Side-chain swaps in a minibinder against a PIN domain-containing protein

The target is a PIN domain-containing protein from Euryarchaeota.

Target sequence: MKIVLDTNVLHDKEFLKWLKKSPHEPILSAVAYIEYLYHHAKKRGSYEEGKAYVDAFLNVLGIRVYPFDDECAKIVVKNALGRWDFSKNARDYMIGALAVKLNAPLITNNKKDFEWYSKVYTPNEFMKLMKDR

Starting binder sequence: MNERMLQVAKELKKLSKEEQKKAFERVEKELGLDVEASFMIAFQFKAVMEGKKKIEEVVDSLKNDLGLSESILNRIYDILTS

Folding the sequences together gives this model.
């Protein structure tokens, strides 16, 4: 099934090993890709080196980057409206909007950042959910 | 460098899967690799051992995608063929 990944799960070696063997289609929001690419580009001092590194890693895992479109934007507004944290947590709303659009599980270590969505799991929760059914 | 990295793949292929896991963990620890680099190194060598990639492709990826120096590649050789 399609699953949307927060960037903070990309450092969980056990989850990555499990994911590589799994039939799931891992997806990264373009918004999360901005963050991840910037981090590695800055660390390496070069956009080109950071891009090569990130894209090679995502390719190894079969992770696809999905665009942020106007449907995602509408979902962000619907879920952030009436919540004061939008300006502080806009990134989280944008990443989660893709999961809502796809009706897909969102995998993150920070579930508290996504309380407005019901299909949110930590790596361990998701692996357990899929393992012994 | 291709010859050295091919020898690494040959030595890893002799090991059980559990022993291979520990060997890659040694490389990660001794070289201070981040998770991404550690995962990609293991993936590339497994692809060679499984016949899915030629060693030349793997060495190119380690150098150009991961940015690993010749010095680091030689340390990987020393760690995994010792």
């Amino acid at each position: 099934m399609k699953i949307v990944l927060d960037t903070n799960v990309l450092h969980d070696k056990e989850f990555l090993k499990w994911l590589k063997k799994s039939p799931h289609e891992p997806i990264l929001s373009a918004v999360a890709y901005i963050e991840y690419l910037y981090h590695h580009a800055k660390k390496r001092g070069s956009y080109e080196e950071g891009k090569a590194y990130v894209d090679a890693f995502l390719n190894v895992l079969g992770i696809r980057v999905y665009p942020f479109d106007d449907e995602c934007a509408k979902i962000v507004v619907k879920n952030a409206l009436g919540r004061w944290d939008f300006s502080k947590n806009a990134r989280d709303y944008m990443i989660g909007a893709l999961a809502v659009k796809l009706n897909a599980p969102l995998i993150t270590n920070n579930k508290k950042d996504f309380e407005w969505y019901s299909k949110v799991y930590t790596p361990n929760e998701f692996m357990k959910l899929m393992k012994d059914r | 460098m291709n010859e050295r990295m091919l020898q690494v793949a040959k030595e890893l292929k002799k090991l059980s899967k559990e022993e291979q896991k520990k060997a890659f963990e040694r490389v990660e620890k001794e070289l201070g690799l981040d998770v991404e680099a550690s995962f990609m190194i293991a993936f590339q060598f497994k692809a060679v051992m499984e016949g899915k990639k030629k060693i030349e492709e793997v060495v190119d990826s380690l150098k150009n995608d991961l940015g690993l120096s010749e010095s680091i590649l030689n340390r990987i050789y020393d760690i995994l063929t010792s």

All structures and binding effects described here are computed, not measured.

The predicted effect of M40A + F43Y on binding is unfavorable. In the starting binder, both residues sit on helix 3, where M40 lies against target Y53, A56 and F57, and F43 against target K20 and V60. The variant cannot be placed reliably on the target. Shortening one side chain and adding a hydroxyl to the other could each spoil this largely nonpolar fit. The starting design remains the running best.

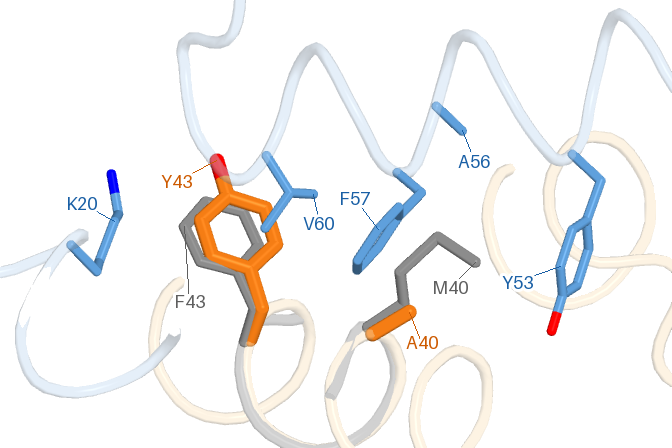
M40A + F43Y laid onto the earlier pose, with old side chains in gray, new ones in orange and target K20, Y53, A56, F57 and V60 in blue. Here and below, any dashes link polar atoms that lie close in one sampled model; the text counts only contacts that most of the models share.

Introduced into this binder, A37V is a predicted setback for binding. A37, on helix 3, rests against target Y53 and hydrogen-bonds to it through the backbone. With valine, the binding geometry becomes uncertain. Where the backbone comes this close to the target, there may be little room for more than a methyl group.

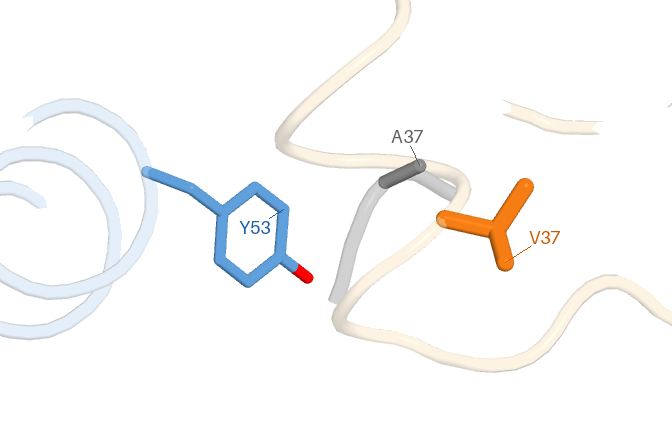
A37V beside target Y53.

In silico, D34M should lower affinity for the target. D34, in the loop before helix 3, forms salt bridges with target K43 and R44 and a hydrogen bond with target Y53. No dependable pose emerges with methionine, which has no charge to offer these basic residues.

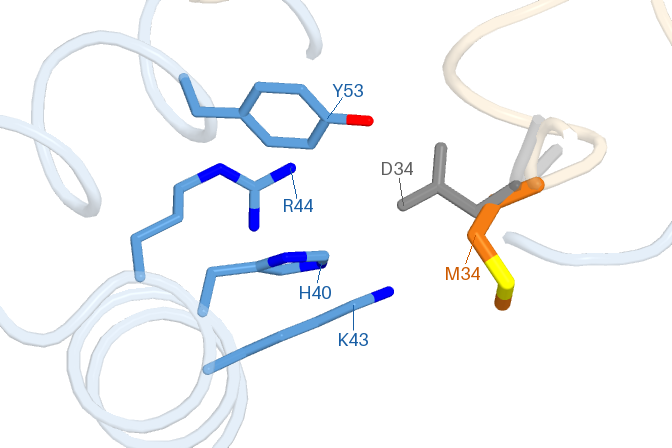
D34M laid onto the earlier pose, near target H40, K43, R44 and Y53.

The computed effect of K21S on binding is about neutral. K21, on helix 2, sits near the like charge of target K17, and serine replaces that pairing with a hydrogen bond. This sounds helpful, but water may both screen the repulsion and compete for the new bond. The swap is not carried forward.

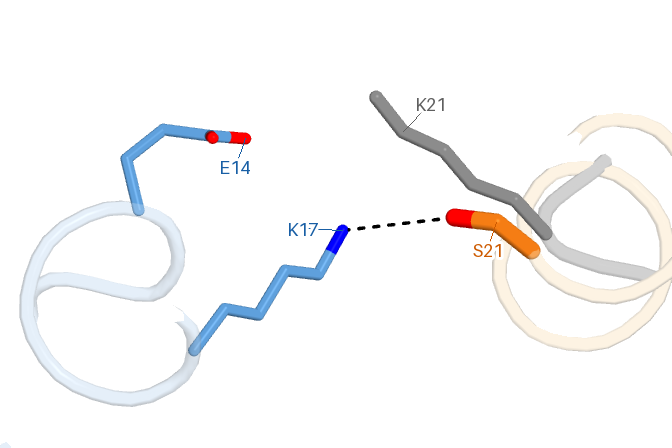
K21S near target E14 and K17.

Introduced together, E25D + D34E are a predicted improvement for binding. On helix 2, E25 has no lasting target contact, whereas D25 forms a salt bridge with target K13. In the loop, E34 keeps the aspartate's bonds to target K43, R44 and Y53, and its longer side chain also lies against K43. Both swaps preserve charge while adjusting reach, and either could supply the gain. This variant becomes the running best.

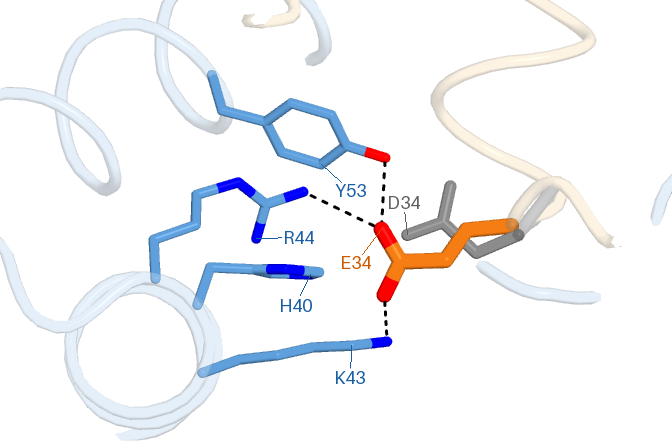
D34E among target H40, K43, R44 and Y53.

In silico, E34F should sharply lower affinity. Phenylalanine removes the carboxylate that pairs with target K43 and R44 and bonds to Y53, and the binder has no clear placement. As with methionine, nonpolar bulk seems a poor substitute for negative charge here.

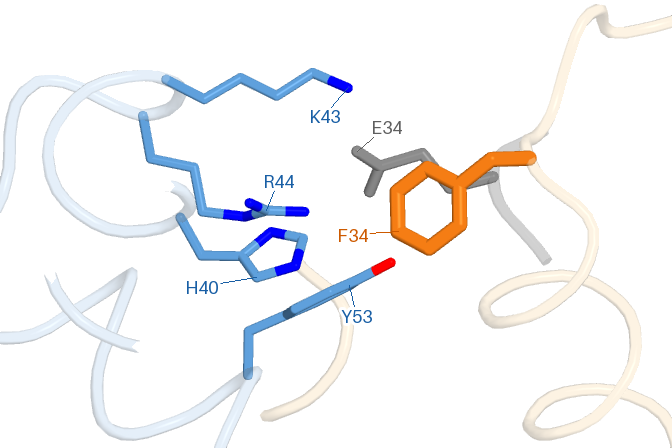
E34F laid onto the earlier pose, near target H40, K43, R44 and Y53.

The predicted effect of E36L + M40L on binding is strongly unfavorable. E36, on helix 3, hydrogen-bonds to target H11, Y36 and H40 while nestling against target Y36, Y53 and F57. Leucine cannot make those bonds, and at binder position 40 its branched shape may fit less well than flexible methionine. The resulting pose is too uncertain to show new contacts, and neither swap can be blamed alone.

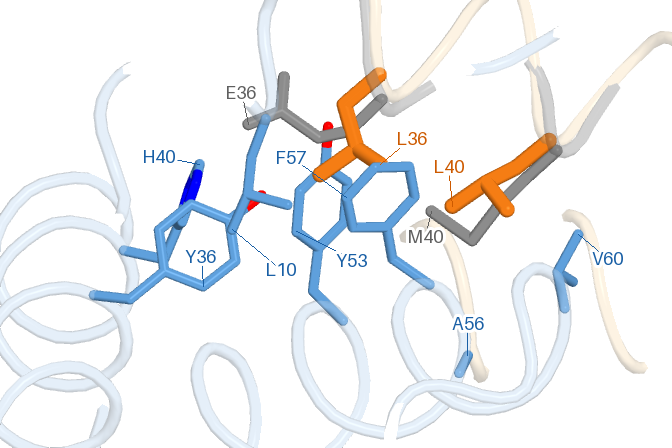
E36L + M40L laid onto the earlier pose, near target Y36, H40, Y53, A56 and F57.

In this binder, E34D + M40G is a large predicted setback, with no trustworthy pose. The loop returns to its shorter acid, while glycine removes the side chain covering target Y53, A56 and F57 and may also loosen helix 3. Since the starting design docks with D34, glycine is the likelier culprit, though it is not tested alone.

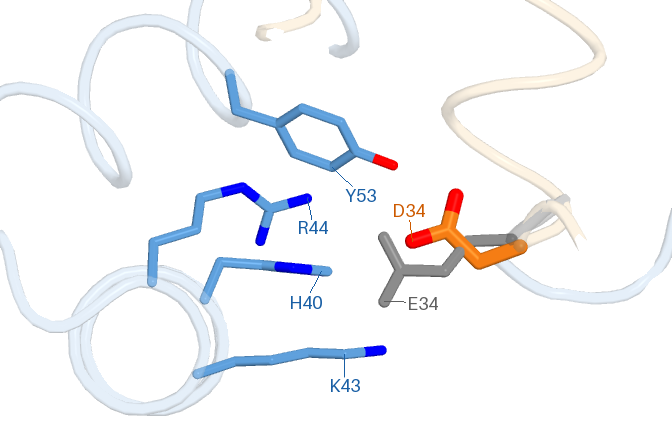
E34D laid onto the earlier pose, near target H40, K43, R44 and Y53.

In silico, Q44F should greatly raise affinity. Q44, on helix 3, has no consistent partner on the target, but phenylalanine settles against target V60. Binder F39 also picks up a contact with target F57. The new ring probably extends the nonpolar face formed by binder F39, M40 and F43, shielding more of the target's hydrophobic surface from water. Q44F joins E25D + D34E in the running best.

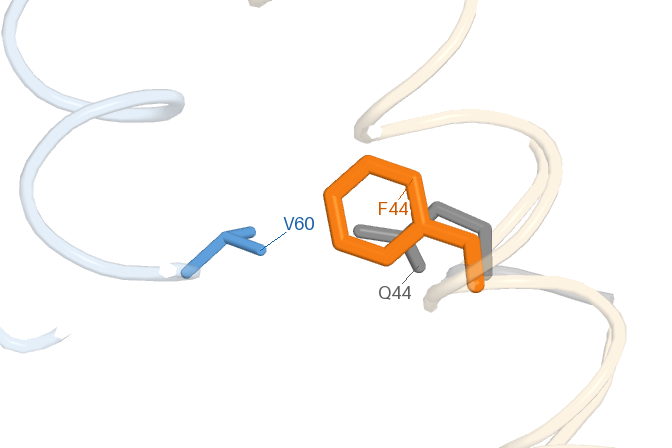
Q44F beside target V60.

The computed effect of E34D + E36L on binding is strongly unfavorable. The variant shortens the acid that lies along target K43 and removes the one that hydrogen-bonds to target Y36 and H40. No convincing complex results. Both variants containing E36L fare badly, which suggests that this site needs a polar group despite its aromatic surroundings, although each carries a second swap.

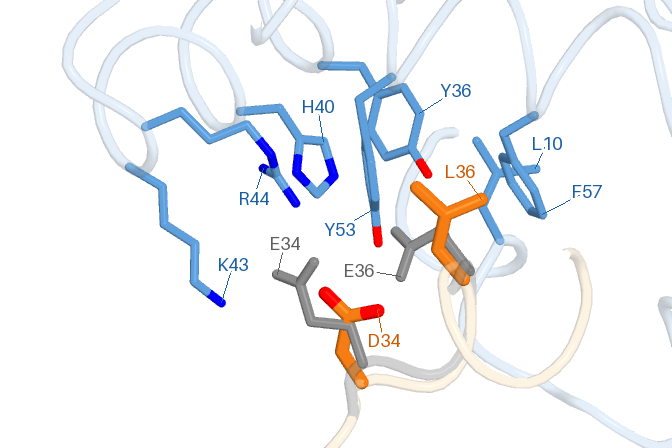
E34D + E36L laid onto the earlier pose, near target Y36, H40, K43, R44 and Y53.

Introduced into the running best, A37F is a major predicted setback. Alanine's close fit and backbone hydrogen bond to target Y53 give way to an uncertain pose. A nearby tyrosine might seem to invite ring stacking, but stacking needs space, and this result, like that of valine, suggests there is little.

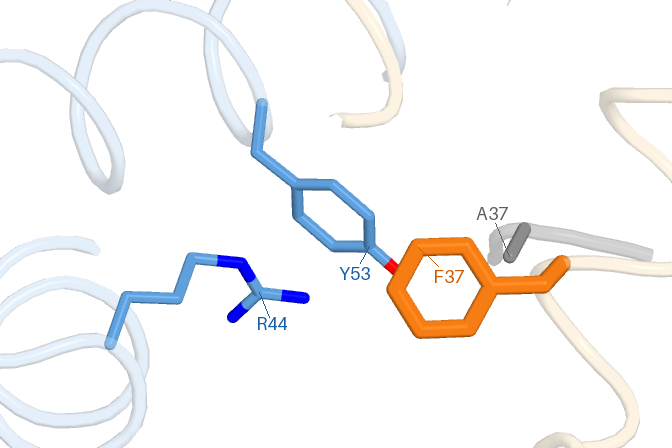
A37F laid onto the earlier pose, near target R44 and Y53.

In silico, E36D + D65A should lower affinity substantially. Binder D36 still hydrogen-bonds to target Y36 and H40 and adds a bond to Y53, but no longer packs against target Y36. On helix 4, D65 lies against target A56 and shares a backbone hydrogen bond with Y53, whereas alanine only grazes that area. Binder F39 also loses its contact with target F57. Looser packing may outweigh the retained polar bonds, though the two swaps' shares are unknown.

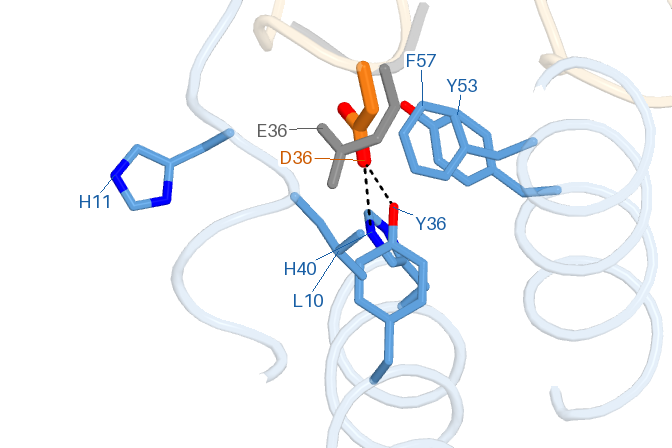
E36D among target H11, Y36, H40, Y53 and F57.

The predicted effect of D25M + D65S on binding is unfavorable. Methionine gives up the salt bridge to target K13 and finds no stable replacement. Serine loses the backbone bond to target Y53 and merely brushes A52, Y53 and A56. Meanwhile, binder E34 shifts its packing from target K43 to Y53. Either weakened site could explain the decline.

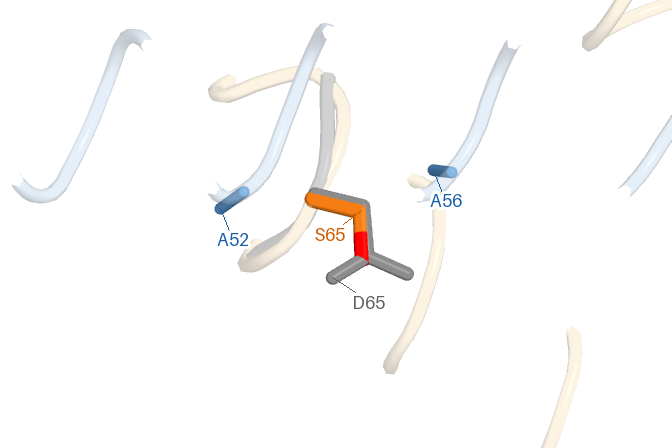
D65S near target A52 and A56.

In this binder, E34D + M40F is expected to be a severe setback for binding. In the running best, E34 lies along target K43, and M40 spans target Y53, A56, F57 and V60. The variant's placement is unresolved. A rigid ring may be unable to follow the surface as methionine does, but the shortened acid may also contribute.

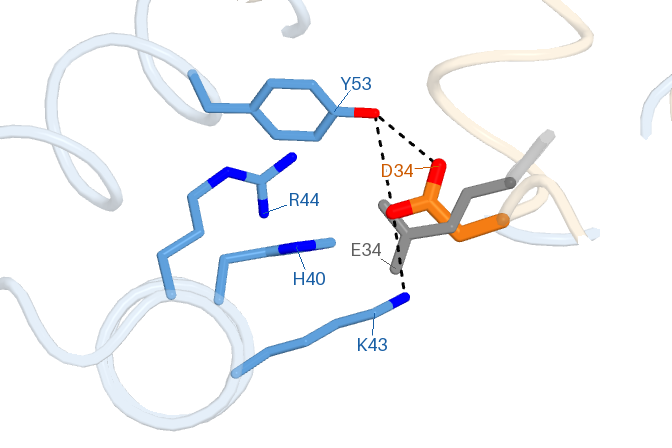
E34D near target H40, K43, R44 and Y53.

In silico, K21D + A42E should raise affinity. D21 removes the positive charge near target K17, though it makes only slight contact itself. On helix 3, A42 has no regular target contact, while E42 reaches K17 to form a salt bridge. Since removing the lysine with K21S changes little, the added negative charge plausibly matters, but neither swap is isolated. Both enter the running best.

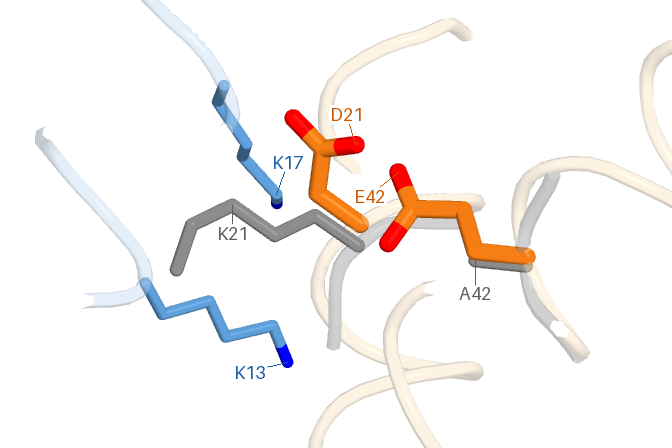
K21D + A42E near target K13 and K17.

The computed effect of A37W on binding is unfavorable. Tryptophan still lies against target Y53, but the backbone hydrogen bond disappears. Binder F39 loses target K20 and V60, and binder E42 loses its salt bridge. Instead, binder D25 pairs with target K17, and binder E28 and F39 press against target K13. Such widespread changes suggest that the binder shifts to accommodate the ring.

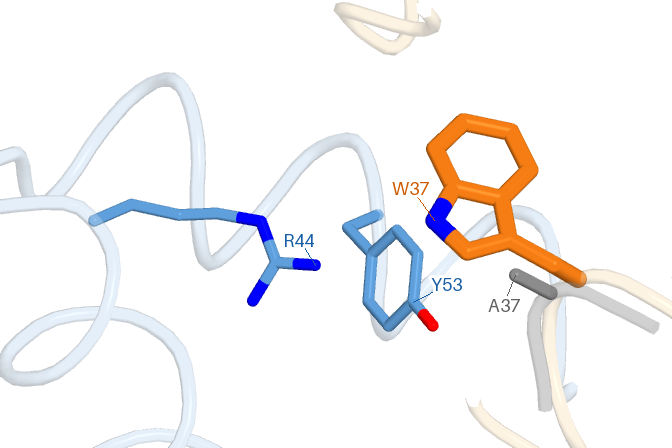
A37W beside target R44 and Y53.

Introduced into the running best, V35N + D65Y is a large predicted setback. V35, at the start of helix 3, rests against target H11 and K13. Asparagine keeps the H11 contact and hydrogen-bonds to the backbone of target L10, but loses K13. Binder Y65 meets target A56 as the aspartate does. Burying a polar amide may be costly, but the contacts do not readily explain so large a drop.

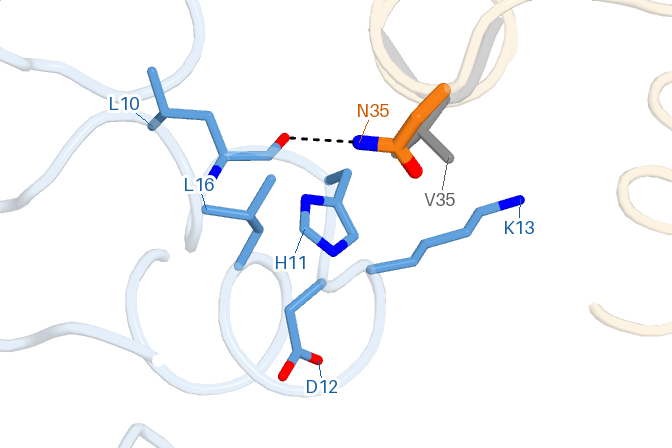
V35N among target L10, H11, D12, K13 and L16.

In silico, D65H + L66E should greatly lower affinity. On helix 4, histidine keeps the contact with target A56, and glutamate lies against target Y53, which leucine only skims. These contacts do not account for the loss. One possibility is that a charge at position 66 is poorly solvated or disturbs the binder's own packing.

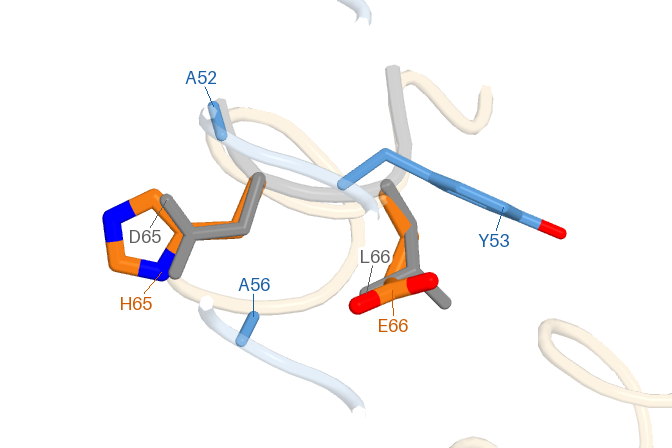
D65H + L66E near target A52, Y53 and A56.

The best design overall carries K21D + E25D + D34E + A42E + Q44F. Its interface is modelled with confidence, and it is predicted to bind far better than the starting design.

Final binder sequence: MNERMLQVAKELKKLSKEEQDKAFDRVEKELGLEVEASFMIEFFFKAVMEGKKKIEEVVDSLKNDLGLSESILNRIYDILTS

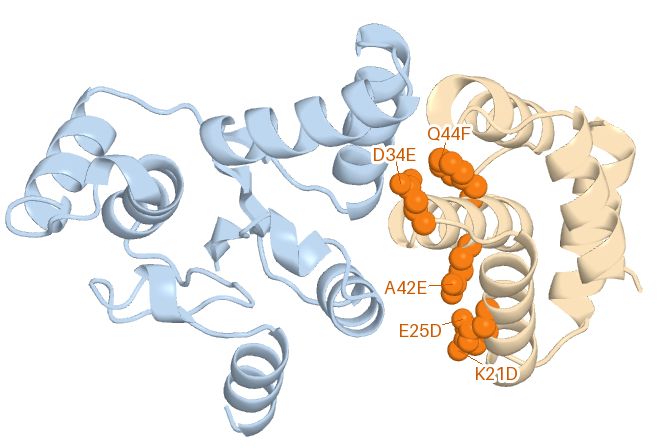
The final complex, with the target in pale blue, the binder in pale orange and side chains that differ from the start as orange spheres.

Against this target, the predictions favor a broad nonpolar face on helix 3. Binder F39, M40, F43 and F44 together cover target L16, Y53, A56, F57, V60 and L61, and phenylalanine at position 44 gives the clearest gain from a single swap. Binder position 37 does best as alanine, close against target Y53, with every larger residue tried faring worse.

Around that face, the predictions favor acids that reach the target's basic and polar groups. Binder E34 meets target K43 and R44, binder D25 and E28 meet target K13, binder E42 meets target K17 with D21 nearby, and binder E36 hydrogen-bonds to target Y36 and H40. They disfavor nonpolar replacements at binder position 34. On the less direct evidence of paired swaps, they also favor keeping binder V35, E36, M40, D65 and L66, even where a replacement offers a new hydrogen bond or a closer contact.